# Designing an antibody Fv against a PilZ domain-containing protein

The target is a PilZ domain-containing protein from Alphaproteobacteria.

Target sequence: MRPCVNFGSNLAYSEIRREGREDVYYRARAFGPDAKQLNFIIVNISPHGLMARCDDAFETGARIRVVLPHAGTVVADVRWALGGRIGCQFERAIDLASYYELISTMVKAK

Starting heavy and light chains, each numbered sequentially: VH: EVQLVESGGGLVKPGGSLKLSCTASGFTISNSRMSWVRQTPEKRLEWVAFIITKIDYKYYPDTVKGRFTISRDNAENTLYLQMSSLKSEDTAIYYCARVKKLLPDYWGLGTTLTVSS VL: DIQMTQSPSSLSASLGGRVTITCKASQDIYNRLAWYQHKPGKGPRLLIHYSNKLQPGIPSRFSGSGSGRDYSFSISNLEPEDVATYYCLQVYMSISFGAGTKLELK

The two are predicted to dock like this:
Amino acid sequence: MRPCVNFGSNLAYSEIRREGREDVYYRARAFGPDAKQLNFIIVNISPHGLMARCDDAFETGARIRVVLPHAGTVVADVRWALGGRIGCQFERAIDLASYYELISTMVKAK
Amino acid sequence: EVQLVESGGGLVKPGGSLKLSCTASGFTISNSRMSWVRQTPEKRLEWVAFIITKIDYKYYPDTVKGRFTISRDNAENTLYLQMSSLKSEDTAIYYCARVKKLLPDYWGLGTTLTVSS
Amino acid sequence: DIQMTQSPSSLSASLGGRVTITCKASQDIYNRLAWYQHKPGKGPRLLIHYSNKLQPGIPSRFSGSGSGRDYSFSISNLEPEDVATYYCLQVYMSISFGAGTKLELK
């Protein structure tokens, strides 16, 4: 048993998953395994995954659907959930073409 | 007509620094996606920097990350590549390019960087 | 990393002839492949995007085909201005060029 492991607070894991991530604040339509709409605010994203604010509880491995601009509806596997945040990995990475359009929509012009 | 004019190339010793410039005309870089691509002496093409200027999103391959910085001056319609900790393998012709539909579709004529003892 | 293997490295052909150049990717790239022409003293010119779609103004004697990992580029009715180096470029999950193919006329 590994009761002391905090999946969402593993710094080495977080740095690996945050490599290449863009910080955003984007309210996205998202649906849990039961197809119910979630309150889902994406706070960072990469071609491979995202972190979001989400009050709903999910087990690791749960699959949610997230509607992303320019990338359509993607399936995201929950990797961790802690403190009102959820970390997900996309089942299929977002191709570079779609990803650049996506971040151009999510990130405010400077 | 779209034009891209690179400048600032030269001879630099290993470990040195150099800043390349690319002045654009016929379009506004502030609303564009821009890139630096280099051609090595072996005639290989390598992408080295990318920017979505409107949101200041910058991306680099691992070979230059931490050593090269893409930037711009919107008022001068000019793109830059600041290079530091230069190595002999950085010797190349450096092209400035506009990126449209993910692909560099207009390129300058290039400016040459030689890194040699 | 997606590696692109471009073949051949060089070739010679006669005016009016036909040549074919190939690029093989280390994984599926879903037609996110372009072809460029590069002449000394100039910047590269985009010829074909999405594996088989000609850019505006590019003659129809240039063509592309392929899917998955395997892609081909052909020039028919070769003209003197076709002397150049040709590169494939993939933009699926990263950006990488093939090594190039130098085309010469006999």

All structures and outcomes here are computed predictions, not experimental measurements.

## 1. Heavy K54R + K101R

Heavy K54, in CDR-H2, rests against target A109 and shares a backbone hydrogen bond with target K110. Heavy K101, in CDR-H3, has no consistent contact.

Predicted binding is stronger, and this candidate becomes the working design. R54 keeps the lysine's contacts and adds hydrogen bonds to the target's S104 side chain and the backbone of S104 and V107. R101 reaches target A97. Arginine retains the positive charge while offering more hydrogen-bond donors, which plausibly helps, though either change could account for the gain.

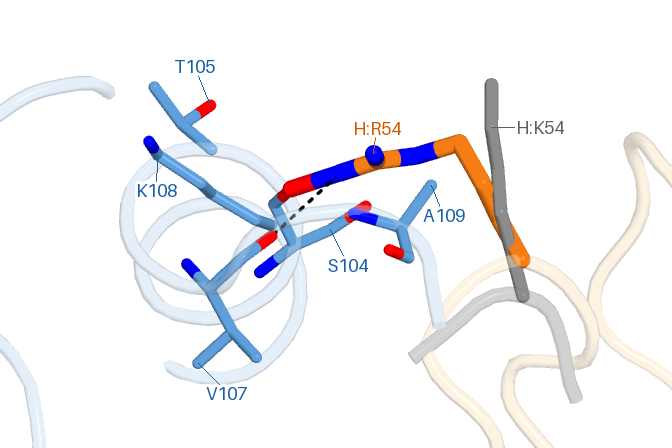
Heavy K54R beside target S104, T105, V107, K108 and A109, with the old side chain gray, the new one orange and the target blue. In every panel, a dashed line is a polar contact in that particular model; the text follows the consensus of the predictions, so the two can differ.

## 2. Heavy I52T + Y57F

Both CDR-H2 residues lie against Y100 and I103 of a target helix, and heavy Y57 also touches target E22.

The candidate underperforms badly in silico. No reliable pose emerges, so new contacts cannot be assigned. Threonine reduces nonpolar surface and phenylalanine lacks tyrosine's hydroxyl, but their effects cannot be separated.

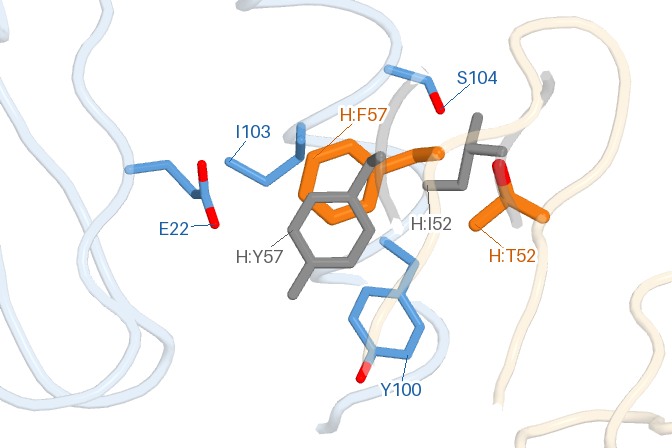
Heavy Y57F + I52T with target E22, Y100, I103 and S104.

## 3. Heavy L102M + light Y30R

Heavy L102, in CDR-H3, covers target L96, A97 and Y100. Light Y30, in CDR-L1, leans on target R92.

These changes are expected to hurt. M102 keeps the same partners, but R30 places a positive charge beside target R92, and heavy I52 loses target I103. Charge repulsion is a likely cost, and methionine's flexibility may be another.

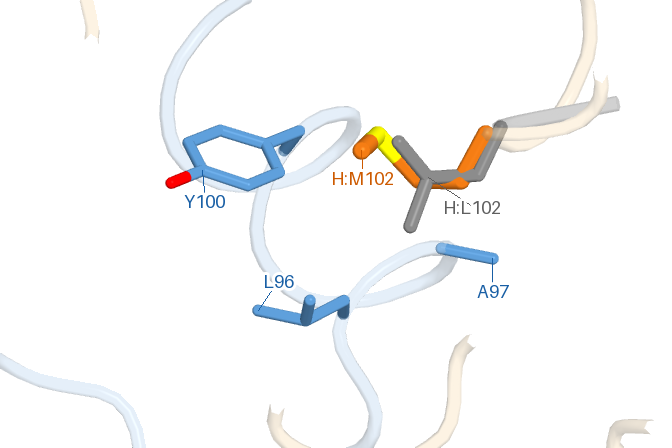
Heavy L102M with target L96, A97 and Y100.

## 4. Heavy I52M + R101Y

Heavy I52 sits against target Y100 and I103, while heavy R101 touches target A97.

This pair is far inferior by the score. M52 contacts only target Y100, Y101 lies against target E101, and heavy R54 loses its bond to the target's S104 side chain. Unbranched methionine may fit the helix less snugly, although removing the arginine could also matter.

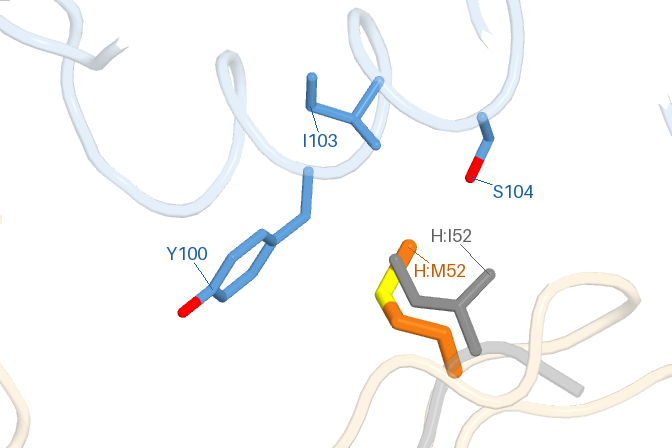
Heavy I52M with target Y100, I103 and S104.

## 5. Heavy Y57W + light V91W

Heavy Y57 spans target E22, Y100 and I103. Light V91, in CDR-L3, only grazes target L96 and A97.

Predicted binding is much weaker, and the model finds no dependable pose. The bulky indole rings may crowd the interface or the antibody's own loops, but this remains conjecture.

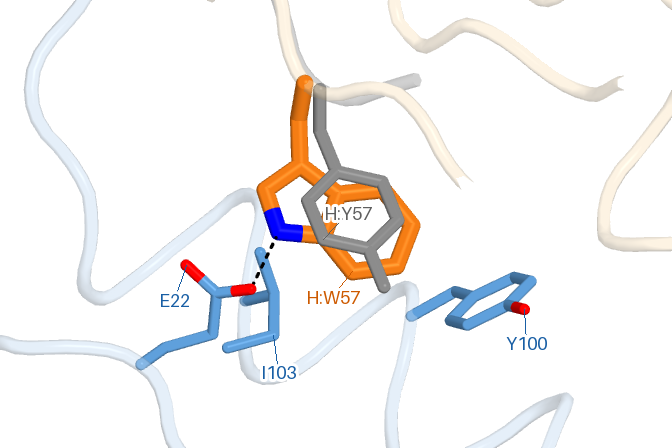
Heavy Y57W with target E22, Y100 and I103.

## 6. Heavy Y59M + light M93V

Heavy Y59 brushes target Y100. Light M93, in CDR-L3, now lies against target H48 and A93.

The candidate underperforms in silico. M59 settles onto target Y100, but the shorter V93 only skims target A93, I94 and L96. Heavy Y57 gains a hydrogen bond to target E22 and heavy R101 a salt bridge to target D95, while heavy I52 loses target I103 and heavy R54 its bond to the target's S104 side chain. The new polar contacts apparently fail to offset these losses.

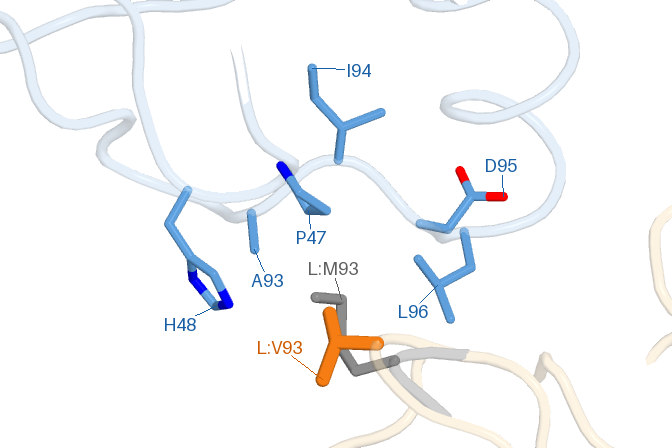
Light M93V with target P47, H48, A93, I94, D95 and L96.

## 7. Heavy R54N + light R32Y

Heavy R54 engages target S104, V107, A109 and K110. Light R32, in CDR-L1, forms a salt bridge with target D95.

Predicted binding is weaker. N54 makes only glancing contact with target S104 and K108. Y32 hydrogen-bonds to target D95, and heavy R101 supplies a replacement salt bridge. Since D95 remains engaged, asparagine's failure to reproduce the R54 network is the likelier cause.

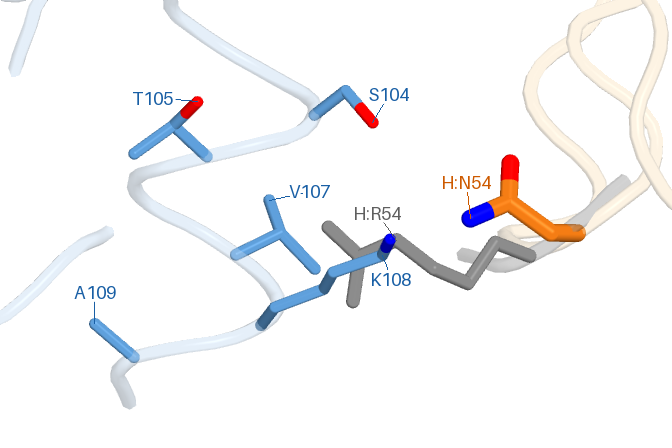
Heavy R54N with target S104, T105, V107, K108 and A109.

## 8. Heavy L102I + light M93L

Heavy L102 covers target L96, A97 and Y100, and light M93 touches target H48 and A93.

The candidate outperforms the working design in silico and replaces it. I102 keeps the same partners, L93 retains target A93, and light I95 regains contact with target L96. Heavy R54 loses its bond to the target's S104 side chain. These shifts do not clearly explain the gain, though subtly better hydrophobic fit is possible.

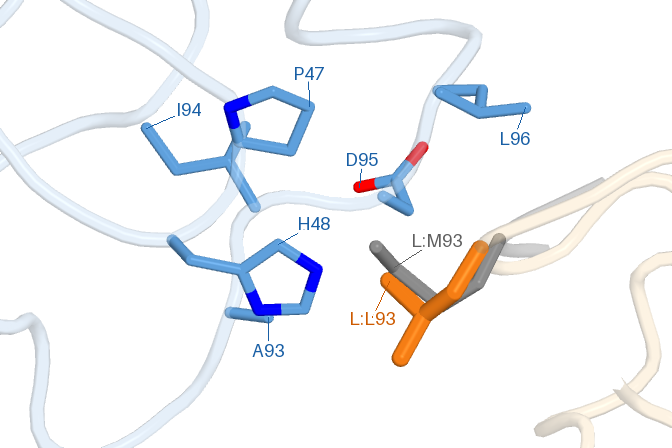
Light M93L with target P47, H48, A93, I94, D95 and L96.

## 9. Heavy Y57M + light L93M

Heavy Y57 contacts target E22, Y100 and I103. Light L93 rests on target A93.

Predicted binding is about the same, so the working design stays. M57 touches target E22 and V107, and heavy Y59 takes up contact with target Y100. M93 reaches target A93 and I94, while light I95 loses target L96. The packing seems to redistribute, suggesting that heavy position 57 need not be aromatic.

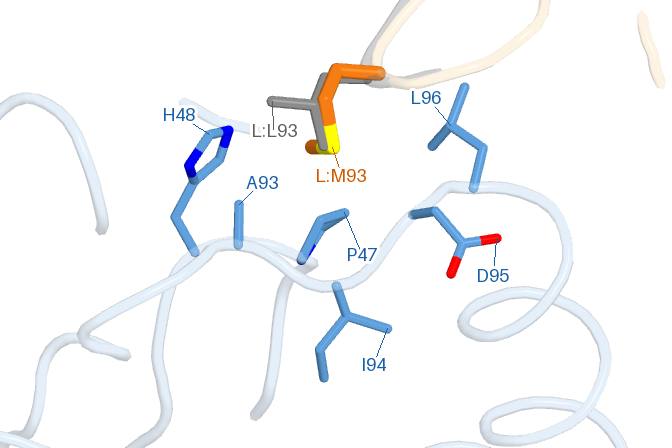
Light L93M with target P47, H48, A93, I94, D95 and L96.

## 10. Heavy R54Y + light L93S

Heavy R54 touches target A109 and hydrogen-bonds to the target backbone at S104 and K110. Light L93 meets target A93.

The result is inferior by the score. Y54 merely brushes target S104 and K108, and S93 has only faint contacts. Heavy I55 picks up target S104 and K108, but heavy R33 loses its bond to target S104. Tyrosine probably cannot replace arginine's hydrogen bonding, and serine offers little nonpolar surface.

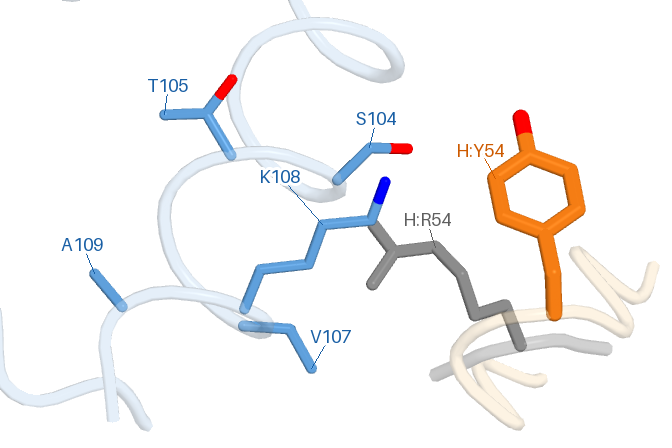
Heavy R54Y with target S104, T105, V107, K108 and A109.

## 11. Heavy R33L + light L93V

Heavy R33, in CDR-H1, forms a salt bridge with target E101 and a hydrogen bond with target S104. Light L93 lies on target A93.

The pair is expected to hurt. L33 finds no lasting partner, and V93 touches target H48 instead of A93. Leucine can neither pair with a charge nor donate a side-chain hydrogen bond, a likely cost, though valine also featured in candidate 6.

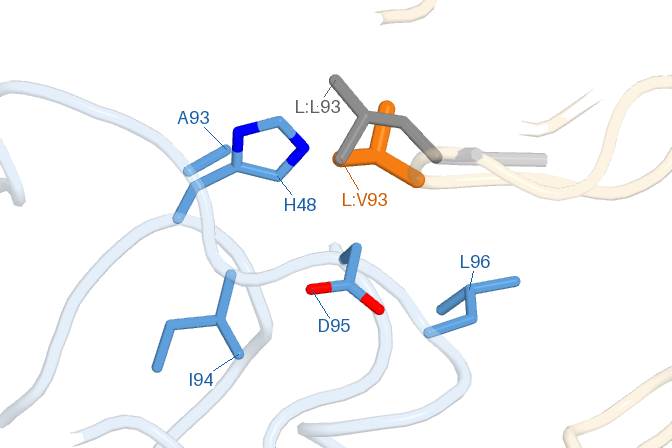
Light L93V with target H48, A93, I94, D95 and L96.

## 12. Heavy Y57S + light L93F

Heavy Y57 lies across target E22, Y100 and I103, while light L93 contacts target A93.

Predicted binding weakens. S57 hydrogen-bonds to target E22 but gives up the helix, and F93 touches target H48 and A93. Heavy Y59 gains contacts with target E22 and Y100. Serine may be too small for a site where methionine was tolerated, although phenylalanine could share responsibility.

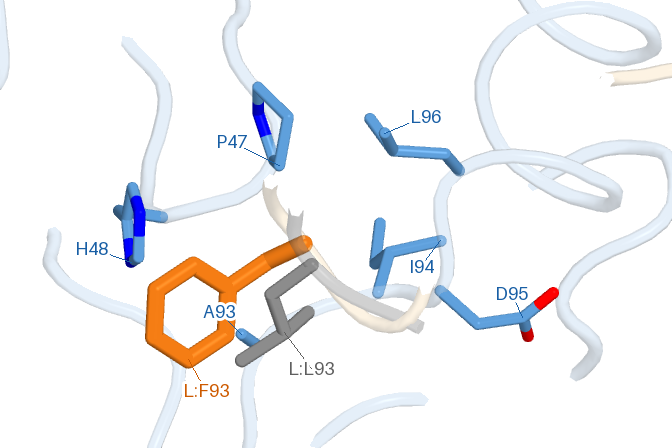
Light L93F with target P47, H48, A93, I94, D95 and L96.

## 13. Heavy R33Y + I55Y

Heavy R33 binds target E101 and S104. Heavy I55, in CDR-H2, nestles against target I103 and V107.

The candidate underperforms by a wide margin in silico. Y33 hydrogen-bonds to target E101 and the Y100 backbone, but the salt bridge is gone. Y55 leaves target I103 and lies on S104, V107 and K108. Heavy R54 loses its hold on target S104, A109 and K110, perhaps displaced by the neighboring ring.

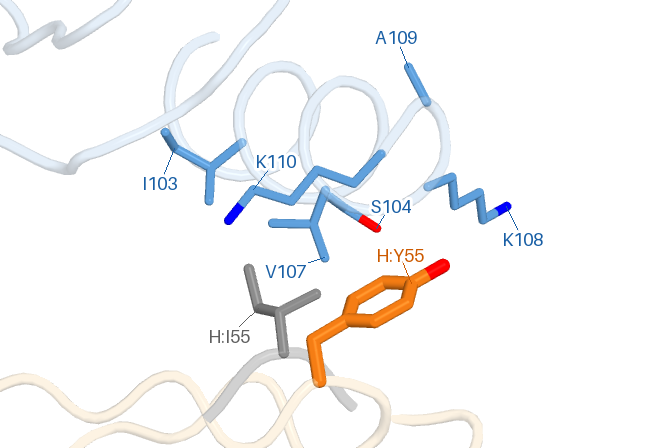
Heavy I55Y with target I103, S104, V107, K108, A109 and K110.

## 14. Heavy I52G + Y57I

In the working design, heavy I52 touches target Y100, and heavy Y57 touches target E22, Y100 and I103.

Predicted binding is far weaker. G52 has no stable contact, and I57 keeps only target I103. Heavy Y59 gains target Y100, but heavy R54 again loses its contacts. Glycine may both leave a cavity and loosen the loop that positions R54.

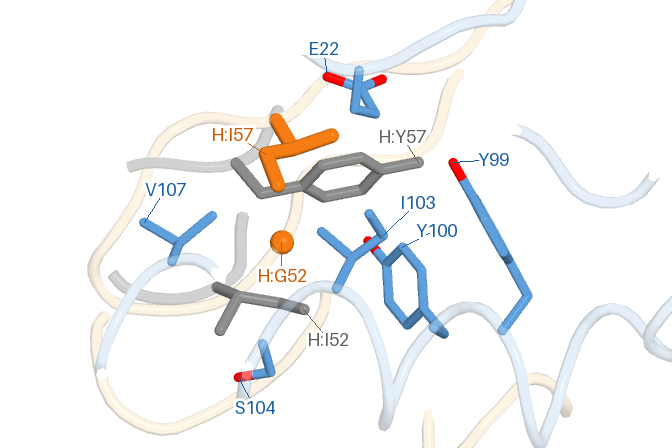
Heavy Y57I + I52G with target E22, Y99, Y100, I103, S104 and V107.

## 15. Heavy I55W + I102L

Heavy I55 meets target I103 and V107, and heavy I102 covers target L96, A97 and Y100.

These changes are expected to hurt greatly. L102 keeps the same partners, whereas W55 shifts to target S104 and K108. Despite gains elsewhere, heavy R54 loses target S104, A109 and K110. Leucine at heavy 102 served in earlier working designs, so the echo of candidate 13 points toward excess bulk at heavy 55.

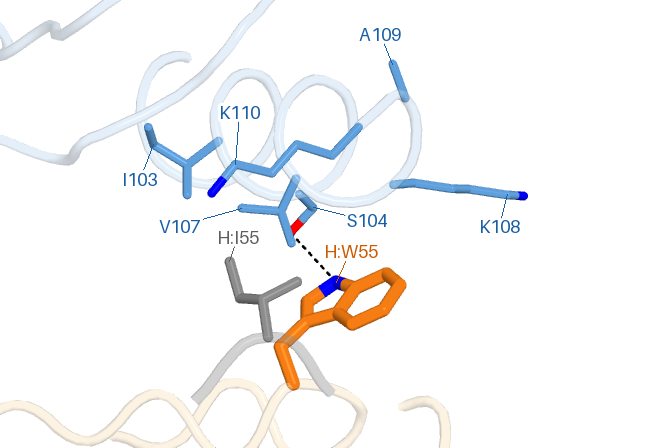
Heavy I55W with target I103, S104, V107, K108, A109 and K110.

## 16. Heavy Y59L + light S94G

Both residues are peripheral: heavy Y59 grazes target Y100, and light S94 grazes target L96.

The candidate is markedly inferior by the score. L59 presses on target Y100 and G94 remains marginal. Light I95 loses target L96, while several contacts appear elsewhere. This hardly explains so large a drop, though glycine could make CDR-L3 more flexible.

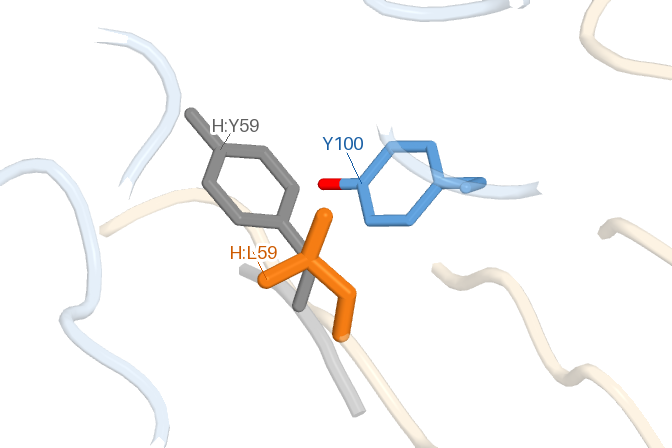
Heavy Y59L with target Y100.

## 17. Heavy I52P + light V91A

Heavy I52 rests against target Y100, and light V91 just reaches target L96.

Predicted binding is much weaker. The pose shifts, P52 has no persistent contact, and A91 remains marginal. Heavy R33 and R54 lose their bonds to target S104, and R54 also leaves target A109. Proline's constrained backbone may distort CDR-H2, while alanine may remove internal support.

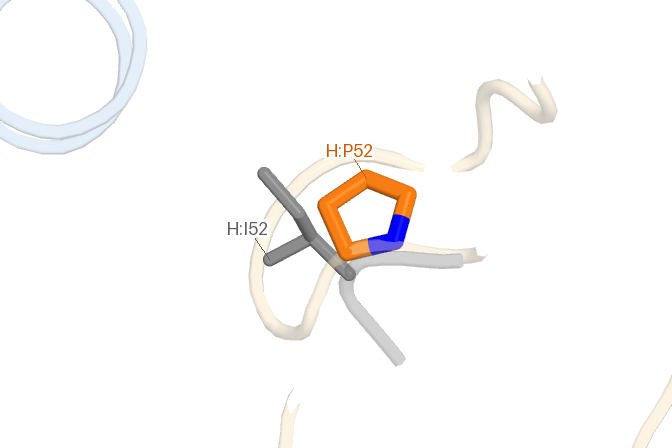
Heavy I52P, with the old binder overlaid on the new pose and no target residue near enough to draw.

## The final design

Candidate 8 is the best overall, carrying heavy K54R + K101R + L102I and light M93L. It is far superior to the starting design by the score, and its predicted interface has moderate confidence.

Final sequences: VH: EVQLVESGGGLVKPGGSLKLSCTASGFTISNSRMSWVRQTPEKRLEWVAFIITRIDYKYYPDTVKGRFTISRDNAENTLYLQMSSLKSEDTAIYYCARVKRILPDYWGLGTTLTVSS VL: DIQMTQSPSSLSASLGGRVTITCKASQDIYNRLAWYQHKPGKGPRLLIHYSNKLQPGIPSRFSGSGSGRDYSFSISNLEPEDVATYYCLQVYLSISFGAGTKLELK

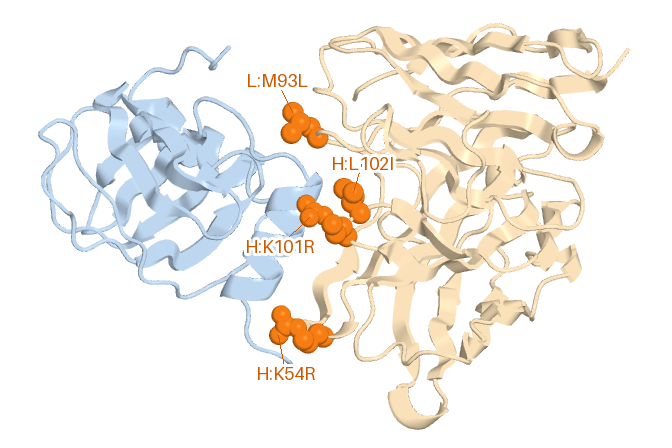
The final complex, with the target pale blue, the binder pale orange and side chains that differ from the start as orange spheres.

## What this target wants from a binder

The predictions favor hydrophobic cover along the target's L96, A97, Y100, I103 and V107. Heavy I52, I55 and I102 and light I95 supply branched aliphatic side chains, joined by the rings of heavy F50 and Y57. Methionine appears tolerable at heavy 57. At light 93, leucine or methionine suits the surface around target A93.

Around this patch, the predictions favor positive partners for the target's acids: heavy R33 for E101, light R32 for D95 and heavy K65 for E19. Arginine at heavy 54 reaches the target's S104 backbone, and the main chains of heavy R54 and light Y92 bond to target K110 and L96, respectively. Heavy R101 is retained, but has no steady final contact.

The predictions disfavor replacing heavy I52 or R54, placing large rings at heavy 55, shrinking light 93, and putting positive charge at light 30 beside target R92. Even the lightly contacting heavy Y59 and light V91 and S94 deserve caution. Because every candidate combines changes, these single-position preferences remain inferences.